Client: An arginine on a loop of my target, a GGDEF domain-containing protein, sits among aspartates and aromatic rings from my nanobody.

The target sequence is: MSEYRPISQLPWQVTEDEFLEEARGVGPGGACCAFVIDVSIPQSARSGYAALVIAYARADEPVCIQPDGSAILLVRDGGADAGRVVARRILDQMRRLALDQTLHAAVVPIAADPATAMSDARAAAEAAAPGTIPGSGPSPG

The starting binder is: QVQLVESGGGLVQVGGSLRLSCVVSGSISSVNDIGWYRQAPGKRREMVADIFFFGFTDYAGSVKGRFTISRDNAKKTSYLQMNNVKPEDTGVYYCRLSTRGVYWGQGTQVTVSS

Computed backbone of the complex, before any changes:
């Protein structure tokens, strides 16, 4: 068995290259949502976080899984505001499993360069308090 | 060609009930989500309810407990049961199918009269 082989995976789980290509097609009306797994989480548990983010994504929300199991999700329309709604939905689902306090999220709009948006979203999530979404108002949801 | 056709909209009194239907035609992947969105005049289109491929549902806070989304895969139909409707539920209701792409219906008007 090769170390990599196609396993039956959902159509919205994509490679980094596929993510970037789709994001270029979306343009500045889109957003990147990053979900970074807390450093305290052992490697053996990280694939479970990745699988949950993929399962909670819509079929039109491509998800790229990074080497540490963290996820970047593409929101095609509505910019960072729509991205925050999507991120809140996923964090709410993770909260029902008591996993939201080890997951860091952030949302950035796709400006001129999707690769920059991806890296900026990840960096913002790394700096964010767990279970919260930076730039969200004090609303409950 | 994938087409979505909503029906069941109309005039309903406050506190009343209405059932919206969305019939999907054409060749579609079985891996899909179906949702209902609405748009009031002068406002952005907002999510009302989703039913995901894995079977879980999600609702806007303003409709939770009053609206129920369901689907019948054999009939390729989604339903939005709207109970105890309020004036703020007035708007055009759109069916949304998510698969590799996104497909929208043409919308059906719901008007809640006091």
């Amino acid at each position: 068995m090769s170390e990599y082989r196609p396993i039956s995976q959902l159509p919205w789980q994509v490679t980094e290259d596929e993510f970037l290509e789709e994001a270029r097609g979306v343009g500045p009306g889109g957003a990147c949502c990053a979900f970074v797994i807390d450093v305290s989480i052992p490697q053996s548990a990280r694939s479970g976080y990745a699988a949950l983010v993929i399962a909670y994504a819509r079929a039109d929300e491509p998800v790229c899984i990074q080497p540490d199991g963290s996820a970047i999700l593409l929101v095609r329309d509505g910019g960072a505001d729509a991205g925050r709604v999507v991120a809140r939905r996923i964090l709410d689902q993770m909260r029902r499993l008591a996993l939201d306090q080890t997951l860091h999220a952030a949302v950035v709009p796709i400006a001129a360069d999707p690769a920059t948006a991806m890296s900026d979203a990840r960096a913002a999530a790394e700096a964010a308090a767990p279970g919260t979404i930076p730039g969200s108002g004090p609303s409950p949801g | 060609q994938v087409q979505l056709v909503e029906s069941g909209g109309g005039l309903v009194q406050v506190g009343g009930s209405l059932r919206l239907s969305c019939v999907v035609s054409g060749s579609i992947s079985s891996v899909n989500d179906i949702g209902w969105y609405r748009q009031a005049p002068g406002k952005r289109r907002e999510m009302v309810a989703d039913i995901f491929f894995f079977g879980f549902t999600d609702y806007a806070g303003s409709v939770k407990g009053r609206f129920t989304i369901s689907r019948d895969n054999a009939k390729k139909t989604s339903y939005l049961q709207m109970n105890n409707v309020k004036p703020e539920d007035t708007g055009v209701y759109y069916c949304r199918l998510s698969t590799r792409g996104v497909y929208w219906g043409q919308g059906t008007q719901v008007t809640v009269s006091s």

Consultant: The structures and binding effects here are a prediction model's presumably reasonable guesses, not measurements. Numbering runs sequentially along each chain, without an antibody scheme. Every substitution is in the binder, and each mutant is built from and compared with the reference, the best design so far.

Client: Take valine 31 to isoleucine in CDR1 and phenylalanine 53 to tryptophan in CDR2. The valine touches target Pro11 and Trp12, while the phenylalanine has no steady partner. Would this mutant lose grip?

Consultant: Yes, its predicted grip loosens greatly. No reliable pose emerges, so contacts cannot tell us which substitution is responsible.

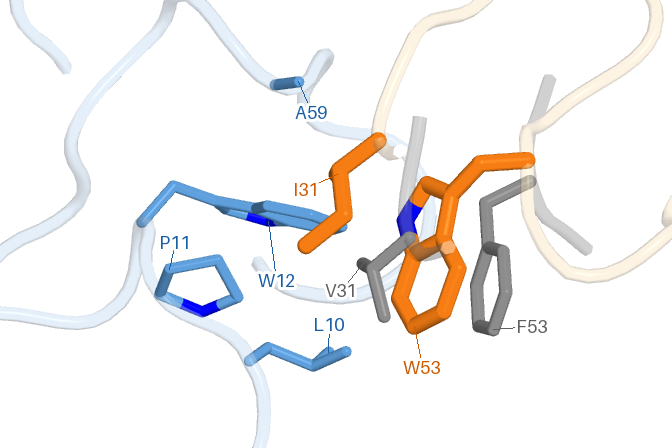
Valine 31 to isoleucine and phenylalanine 53 to tryptophan near target Pro11 and Trp12, with old side chains gray, new ones orange and target residues blue. The close-ups each come from a single predicted structure, whose polar contacts are dashed; the text goes by what most predictions agree on, which may be fewer bonds.

Client: True or false: valine 31 to phenylalanine, with phenylalanine 54 to isoleucine in CDR2, would outperform the reference. The old ring at 54 rests on target Leu10 and Ala55.

Consultant: True, it is predicted to bind better and becomes the reference. Binder Phe31 covers target Leu10, Pro11 and Trp12, while Ile54 keeps target Ala55. Binder Phe53 also gains target Trp12, and Phe56 gains target Gln93. A ring at 31 plausibly covers this nonpolar loop better, though the substitutions share the credit.

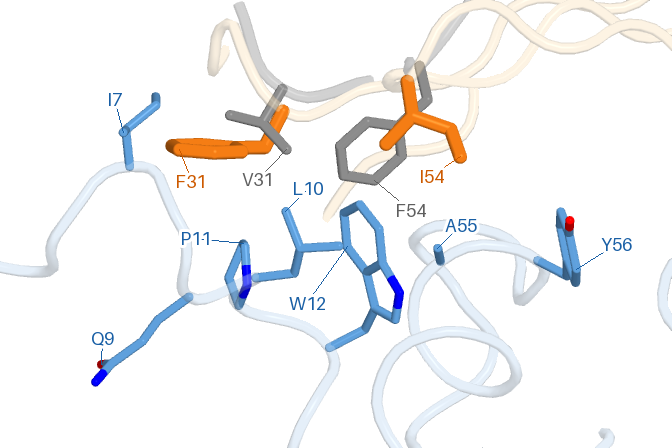
Valine 31 to phenylalanine and phenylalanine 54 to isoleucine near target Leu10, Pro11, Trp12 and Ala55.

Client: Binder Phe56 in CDR2 touches target Tyr56 and Gln93, and Val102 in CDR3 touches target Asp60. Will phenylalanine 56 to serine and valine 102 to leucine let it engage more strongly?

Consultant: No, far less strongly in the prediction, with no dependable pose. Serine probably leaves the target's tyrosine uncovered, but leucine may also contribute.

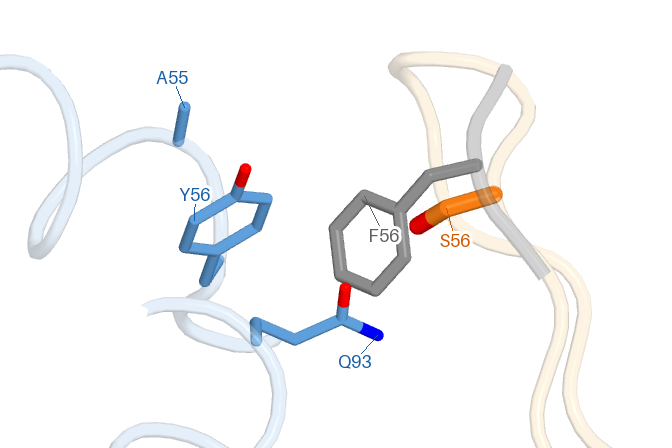
Phenylalanine 56 to serine beside target Tyr56 and Gln93.

Client: Would phenylalanine 31 to serine and valine 102 to alanine cost grip? The ring spans target Leu10 through Trp12, and the valine meets target Asp60.

Consultant: Yes, the modelled grip loosens, and the placement is uncertain. Both side chains shrink, so lost packing is a reasonable inference.

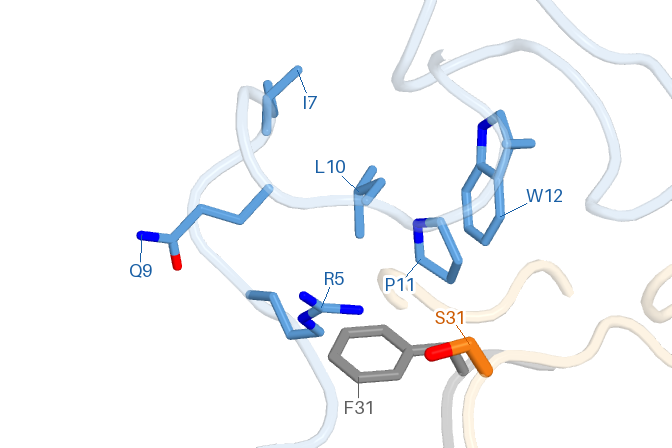
Phenylalanine 31 to serine beside target Leu10, Pro11 and Trp12.

Client: Binder Phe52 in CDR2 lies against target Tyr56, Ala57, Arg58 and Arg89, and Ile54 against target Ala55. True or false: phenylalanine 52 to tryptophan with isoleucine 54 to phenylalanine would bind better.

Consultant: False, it is predicted to underperform, and its pose is unsettled. The starting design accommodates Phe54, so I suspect tryptophan is too bulky for the enclosed position 52.

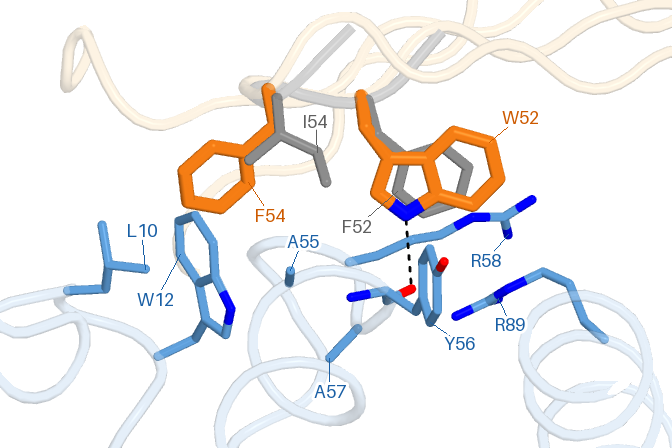
Phenylalanine 52 to tryptophan and isoleucine 54 to phenylalanine near target Ala55, Tyr56, Arg58 and Arg89.

Client: Will aspartate 58 to glutamine in CDR2 and serine 98 to tryptophan in CDR3 strengthen engagement? The aspartate touches target Arg89. The serine hydrogen-bonds to the backbone of target Ala59 and Asp60, and to the Asp60 side chain.

Consultant: No, computed engagement is much weaker, without a trustworthy pose. A small hydroxyl can nestle against a loop's backbone, where an indole probably cannot fit. Glutamine's share is unknown.

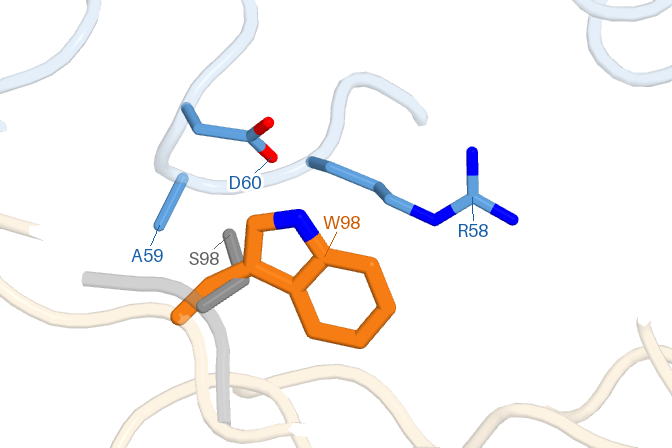
Serine 98 to tryptophan, overlaid on the reference pose, near target Ala59 and Asp60.

Client: Would grip suffer with phenylalanine 31 to asparagine and isoleucine 54 to alanine? The old residues cover the target's Leu10 to Trp12 stretch and Ala55, respectively.

Consultant: Yes, predicted grip falls sharply, and no clear binding arrangement appears. Removing hydrophobic surface from both positions likely leaves too little to bury against these nonpolar residues.

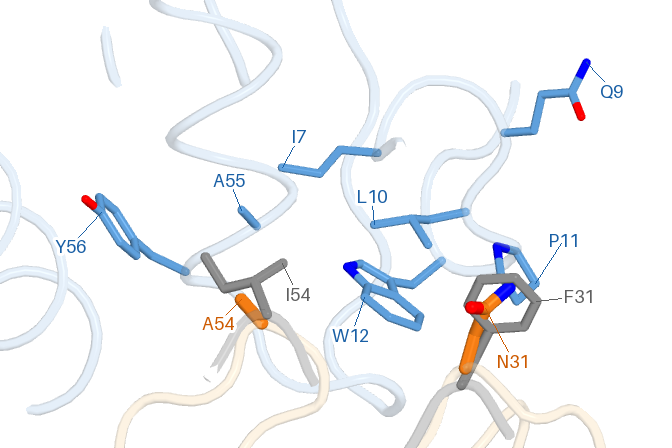
Phenylalanine 31 to asparagine and isoleucine 54 to alanine near target Leu10, Trp12 and Ala55.

Client: True or false: phenylalanine 53 to threonine with valine 102 to glutamate would beat the reference. The ring touches target Leu10 and Trp12, and the valine target Asp60.

Consultant: False, it is expected to underperform badly. With the pose unresolved, I can only infer that threonine gives up aromatic packing, that glutamate repels target Asp60, or both.

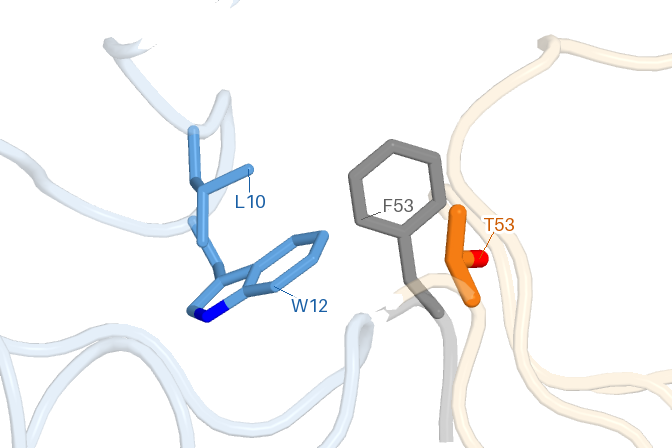
Phenylalanine 53 to threonine, overlaid on the reference pose, beside target Leu10 and Trp12.

Client: Will aspartate 58 to tryptophan and glycine 101 to arginine in CDR3 make the binder engage more strongly? The aspartate leans on target Arg89, and the glycine has no regular contact.

Consultant: Yes, more strongly by prediction, and both carry forward. Binder Trp58 lies against target Arg89, plausibly because a broad aromatic face suits arginine's flat, charged group. Binder Arg101 finds no steady partner, but neighboring Arg100 now touches target Trp12 and nears the like-charged target Arg76, so an indirect effect through CDR3 is also possible.

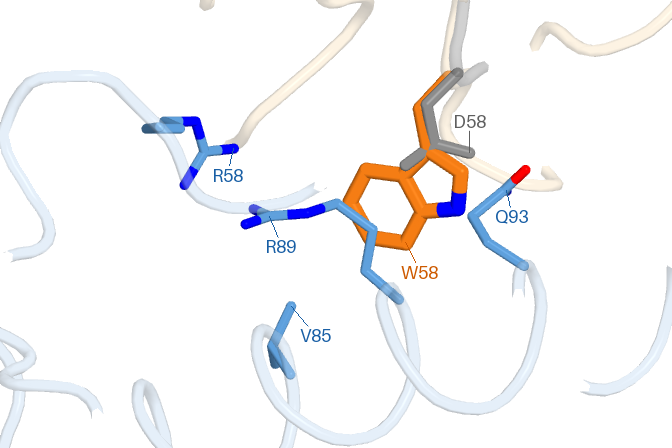
Aspartate 58 to tryptophan near target Val85, Arg89 and Gln93.

Client: Binder Phe31 still covers target Leu10 through Trp12, and Ile54 now touches target Ala55 and Tyr56. Would phenylalanine 31 to tyrosine with isoleucine 54 to phenylalanine lose grip?

Consultant: No, the predicted grip tightens, making this the reference. Binder Tyr31 keeps the packing and adds a hydrogen bond to the backbone of target Gln9, while Phe54 touches target Leu10 and Ala55. Either the added hydroxyl or the restored ring could explain the gain.

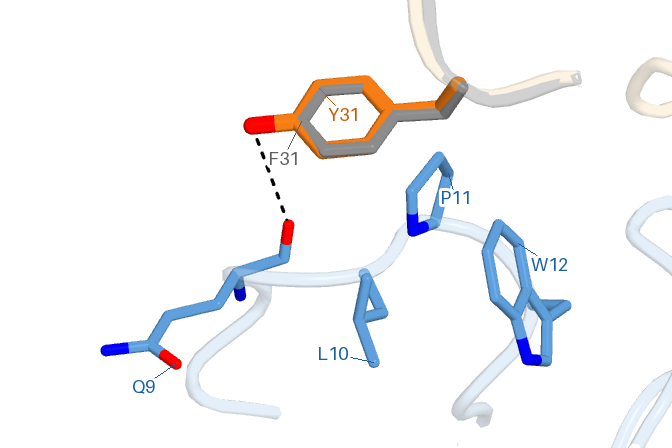
Phenylalanine 31 to tyrosine beside target Gln9, Leu10, Pro11 and Trp12.

Client: Consider threonine 99 to asparagine and arginine 100 to tyrosine in CDR3. The threonine shares a backbone hydrogen bond with target Asp60. The arginine touches target Pro11 and Trp12, bonds to the Pro11 backbone, and forms a salt bridge with target Glu22, though it lies near target Arg76. True or false: this mutant would outperform the reference.

Consultant: False, modelled binding is far worse, with no credible pose. Asparagine might alter the loop's shape, or a rigid ring at 100 might crowd it. The loss of arginine's contacts need not be the cause.

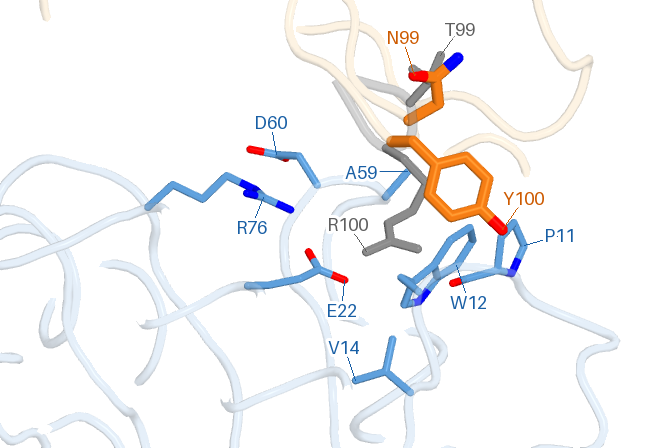
Threonine 99 to asparagine and arginine 100 to tyrosine, overlaid on the reference pose, near target Trp12, Glu22, Asp60 and Arg76.

Client: Will aspartate 50 to asparagine and phenylalanine 52 to isoleucine in CDR2 strengthen engagement? The aspartate forms a salt bridge with target Arg58, and the ring touches target Tyr56 through Arg58, plus Arg89.

Consultant: No, expected engagement is far weaker, and the binder has no definite placement. Target Arg58 would lose both a countercharge and an aromatic neighbor, and either loss could matter.

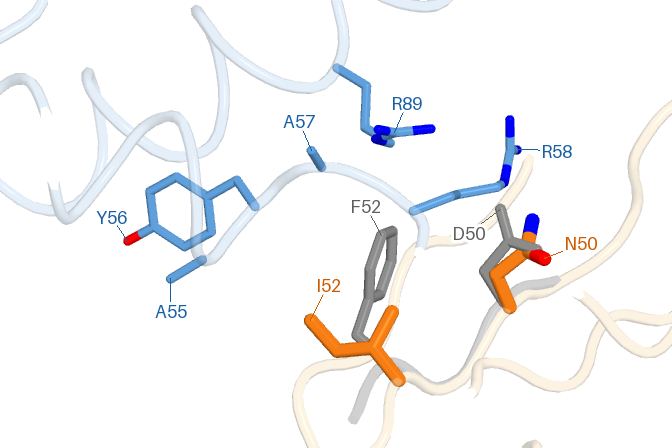
Aspartate 50 to asparagine and phenylalanine 52 to isoleucine, overlaid on the reference pose, near target Arg58 and Arg89.

Client: In CDR3, binder Arg96 forms a salt bridge with target Asp60 but sits near target Arg58, and binder Val102 touches that same aspartate. Would arginine 96 to asparagine with valine 102 to isoleucine loosen the grip?

Consultant: Yes, severely in the prediction, leaving the pose in doubt. The salt bridge may be worth more than relief from charge repulsion, although isoleucine's extra bulk could also hurt.

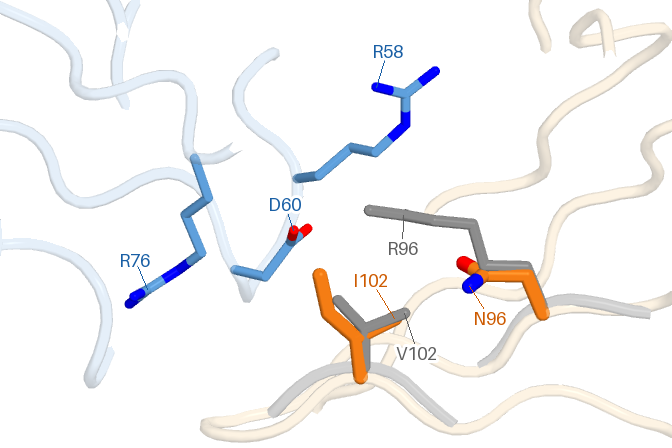
Arginine 96 to asparagine and valine 102 to isoleucine, overlaid on the reference pose, near target Arg58 and Asp60.

Client: True or false: phenylalanine 53 to tryptophan with arginine 100 to serine would outperform the reference. The ring touches target Trp12, while the arginine engages target Pro11, Trp12 and Glu22, close to target Arg76.

Consultant: True, predicted binding improves, and both are kept. Binder Trp53 reaches target Leu10 and Trp12, and the Ser100 backbone hydrogen-bonds to target Arg76. Binder Phe54 trades target Leu10 for Tyr56, and Phe56 gains target Arg89 and Gln93. Binder Asp33 and Phe52 lose their packing against target Arg58 and Ala57, respectively. Wider aromatic coverage and less repulsion may together outweigh the lost salt bridge. Since tryptophan fits here, its earlier setback may reflect Ile31 or the different surroundings.

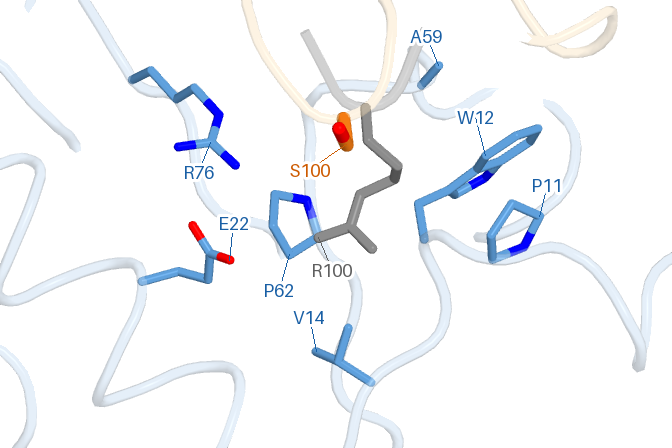
Arginine 100 to serine near target Pro11, Trp12, Glu22 and Arg76.

Client: Will phenylalanine 54 to tyrosine and serine 98 to tyrosine give stronger engagement? The ring rests on target Tyr56, and the serine bonds to target Ala59 and Asp60.

Consultant: No, it is computed to be much weaker, with no convincing pose. As with tryptophan, a large ring at 98 probably disrupts those close hydrogen bonds, though neither mutant isolates that position.

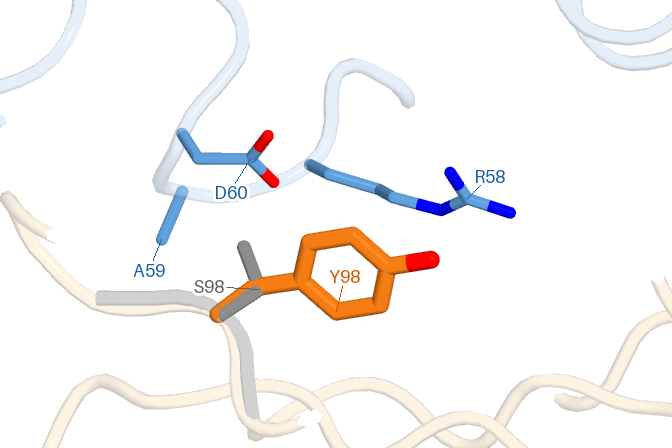
Serine 98 to tyrosine, overlaid on the reference pose, near target Ala59 and Asp60.

Client: Would aspartate 50 to serine with phenylalanine 56 to histidine lose grip? The aspartate pairs with target Arg58, and the ring contacts target Tyr56, Arg89 and Gln93.

Consultant: Yes, the modelled grip is far looser and the arrangement unclear. Serine cannot supply the negative charge, and the more polar histidine may pack less well against these helical residues.

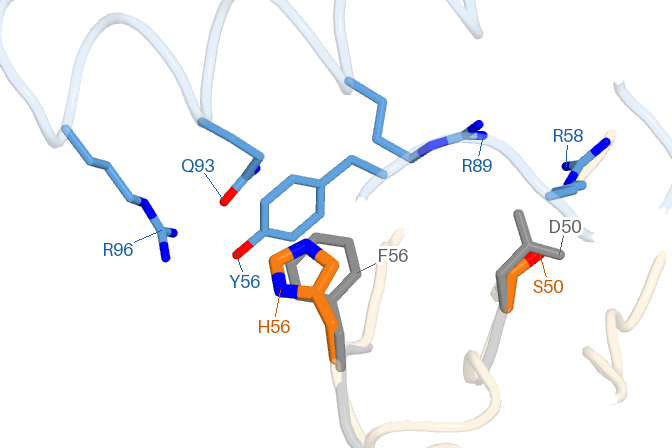
Aspartate 50 to serine and phenylalanine 56 to histidine near target Tyr56, Arg58, Arg89 and Gln93.

Client: Binder Tyr31 now touches target Arg5 as well as Leu10 through Trp12, and Asp50 holds target Arg58. True or false: tyrosine 31 to tryptophan with aspartate 50 to tyrosine would bind better.

Consultant: False, it is predicted to fall far short, without a reliable pose. Losing the salt bridge is again a likely cause, so this says little about tryptophan at 31 alone.

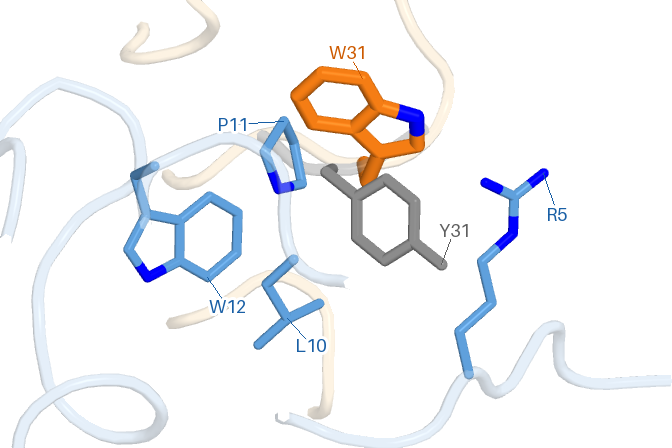
Tyrosine 31 to tryptophan, overlaid on the reference pose, near target Arg5, Leu10, Pro11 and Trp12.

Client: Will phenylalanine 52 to tyrosine and phenylalanine 56 to tryptophan strengthen engagement? Both rings touch target Tyr56 and Arg89, with the first also on target Arg58 and the second on target Gln93.

Consultant: No, predicted engagement drops steeply, and no firm placement emerges. Both positions stay aromatic, which suggests that this shared space has little room for larger or more polar rings.

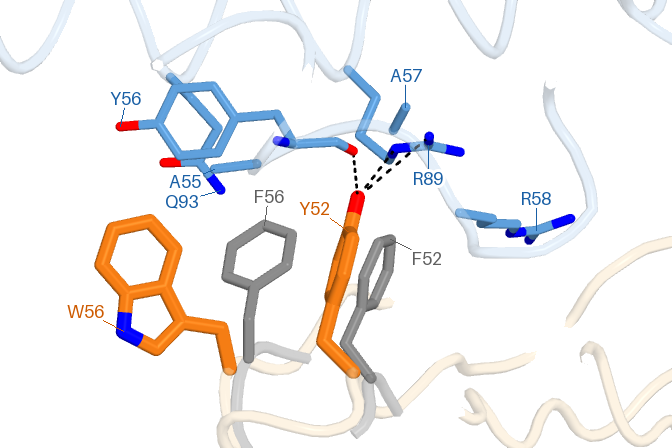
Phenylalanine 52 to tyrosine and phenylalanine 56 to tryptophan near target Tyr56, Arg58, Arg89 and Gln93.

Client: Which design comes out best overall?

Consultant: The one carrying valine 31 to tyrosine, phenylalanine 53 to tryptophan, aspartate 58 to tryptophan, arginine 100 to serine and glycine 101 to arginine. It is predicted to bind far better than the start, with a confidently modelled interface.

Its sequence is: QVQLVESGGGLVQVGGSLRLSCVVSGSISSYNDIGWYRQAPGKRREMVADIFWFGFTWYAGSVKGRFTISRDNAKKTSYLQMNNVKPEDTGVYYCRLSTSRVYWGQGTQVTVSS

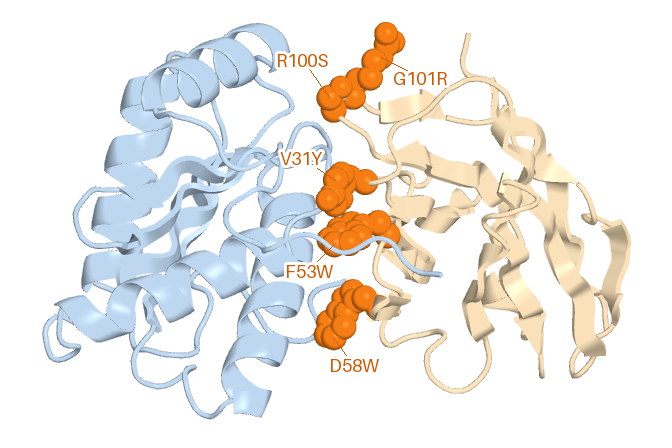
The whole final complex, with the target pale blue, the binder pale orange and side chains that differ from the start as orange spheres.

Client: So what does this target want from a binder?

Consultant: The predictions favor a polar center flanked by aromatic rings. At the center, binder Asp50 and framework Tyr37 hold target Arg58, binder Arg96 pairs with target Asp60, and binder Asp33, Ser98 and Thr99 hydrogen-bond to that loop's backbone.

On one flank, they favor tyrosine or phenylalanine at binder position 31 and an aromatic at 53, covering target Leu10 through Trp12. On the other, they favor phenylalanines at 52 and 56 against target Tyr56 and Arg89, with tryptophan at 58 against target Arg89 and Asp92. Binder position 54 accepts phenylalanine or isoleucine, and 100 accepts serine or arginine.

They argue against removing the binder's charges at 50 or 96, putting bulk at 98, enlarging the ring at 52, or swapping the flanking rings for small polar residues. Every mutant that replaces binder Val102 also fares worse. Because the substitutions come in pairs, each preference for a single position remains an inference.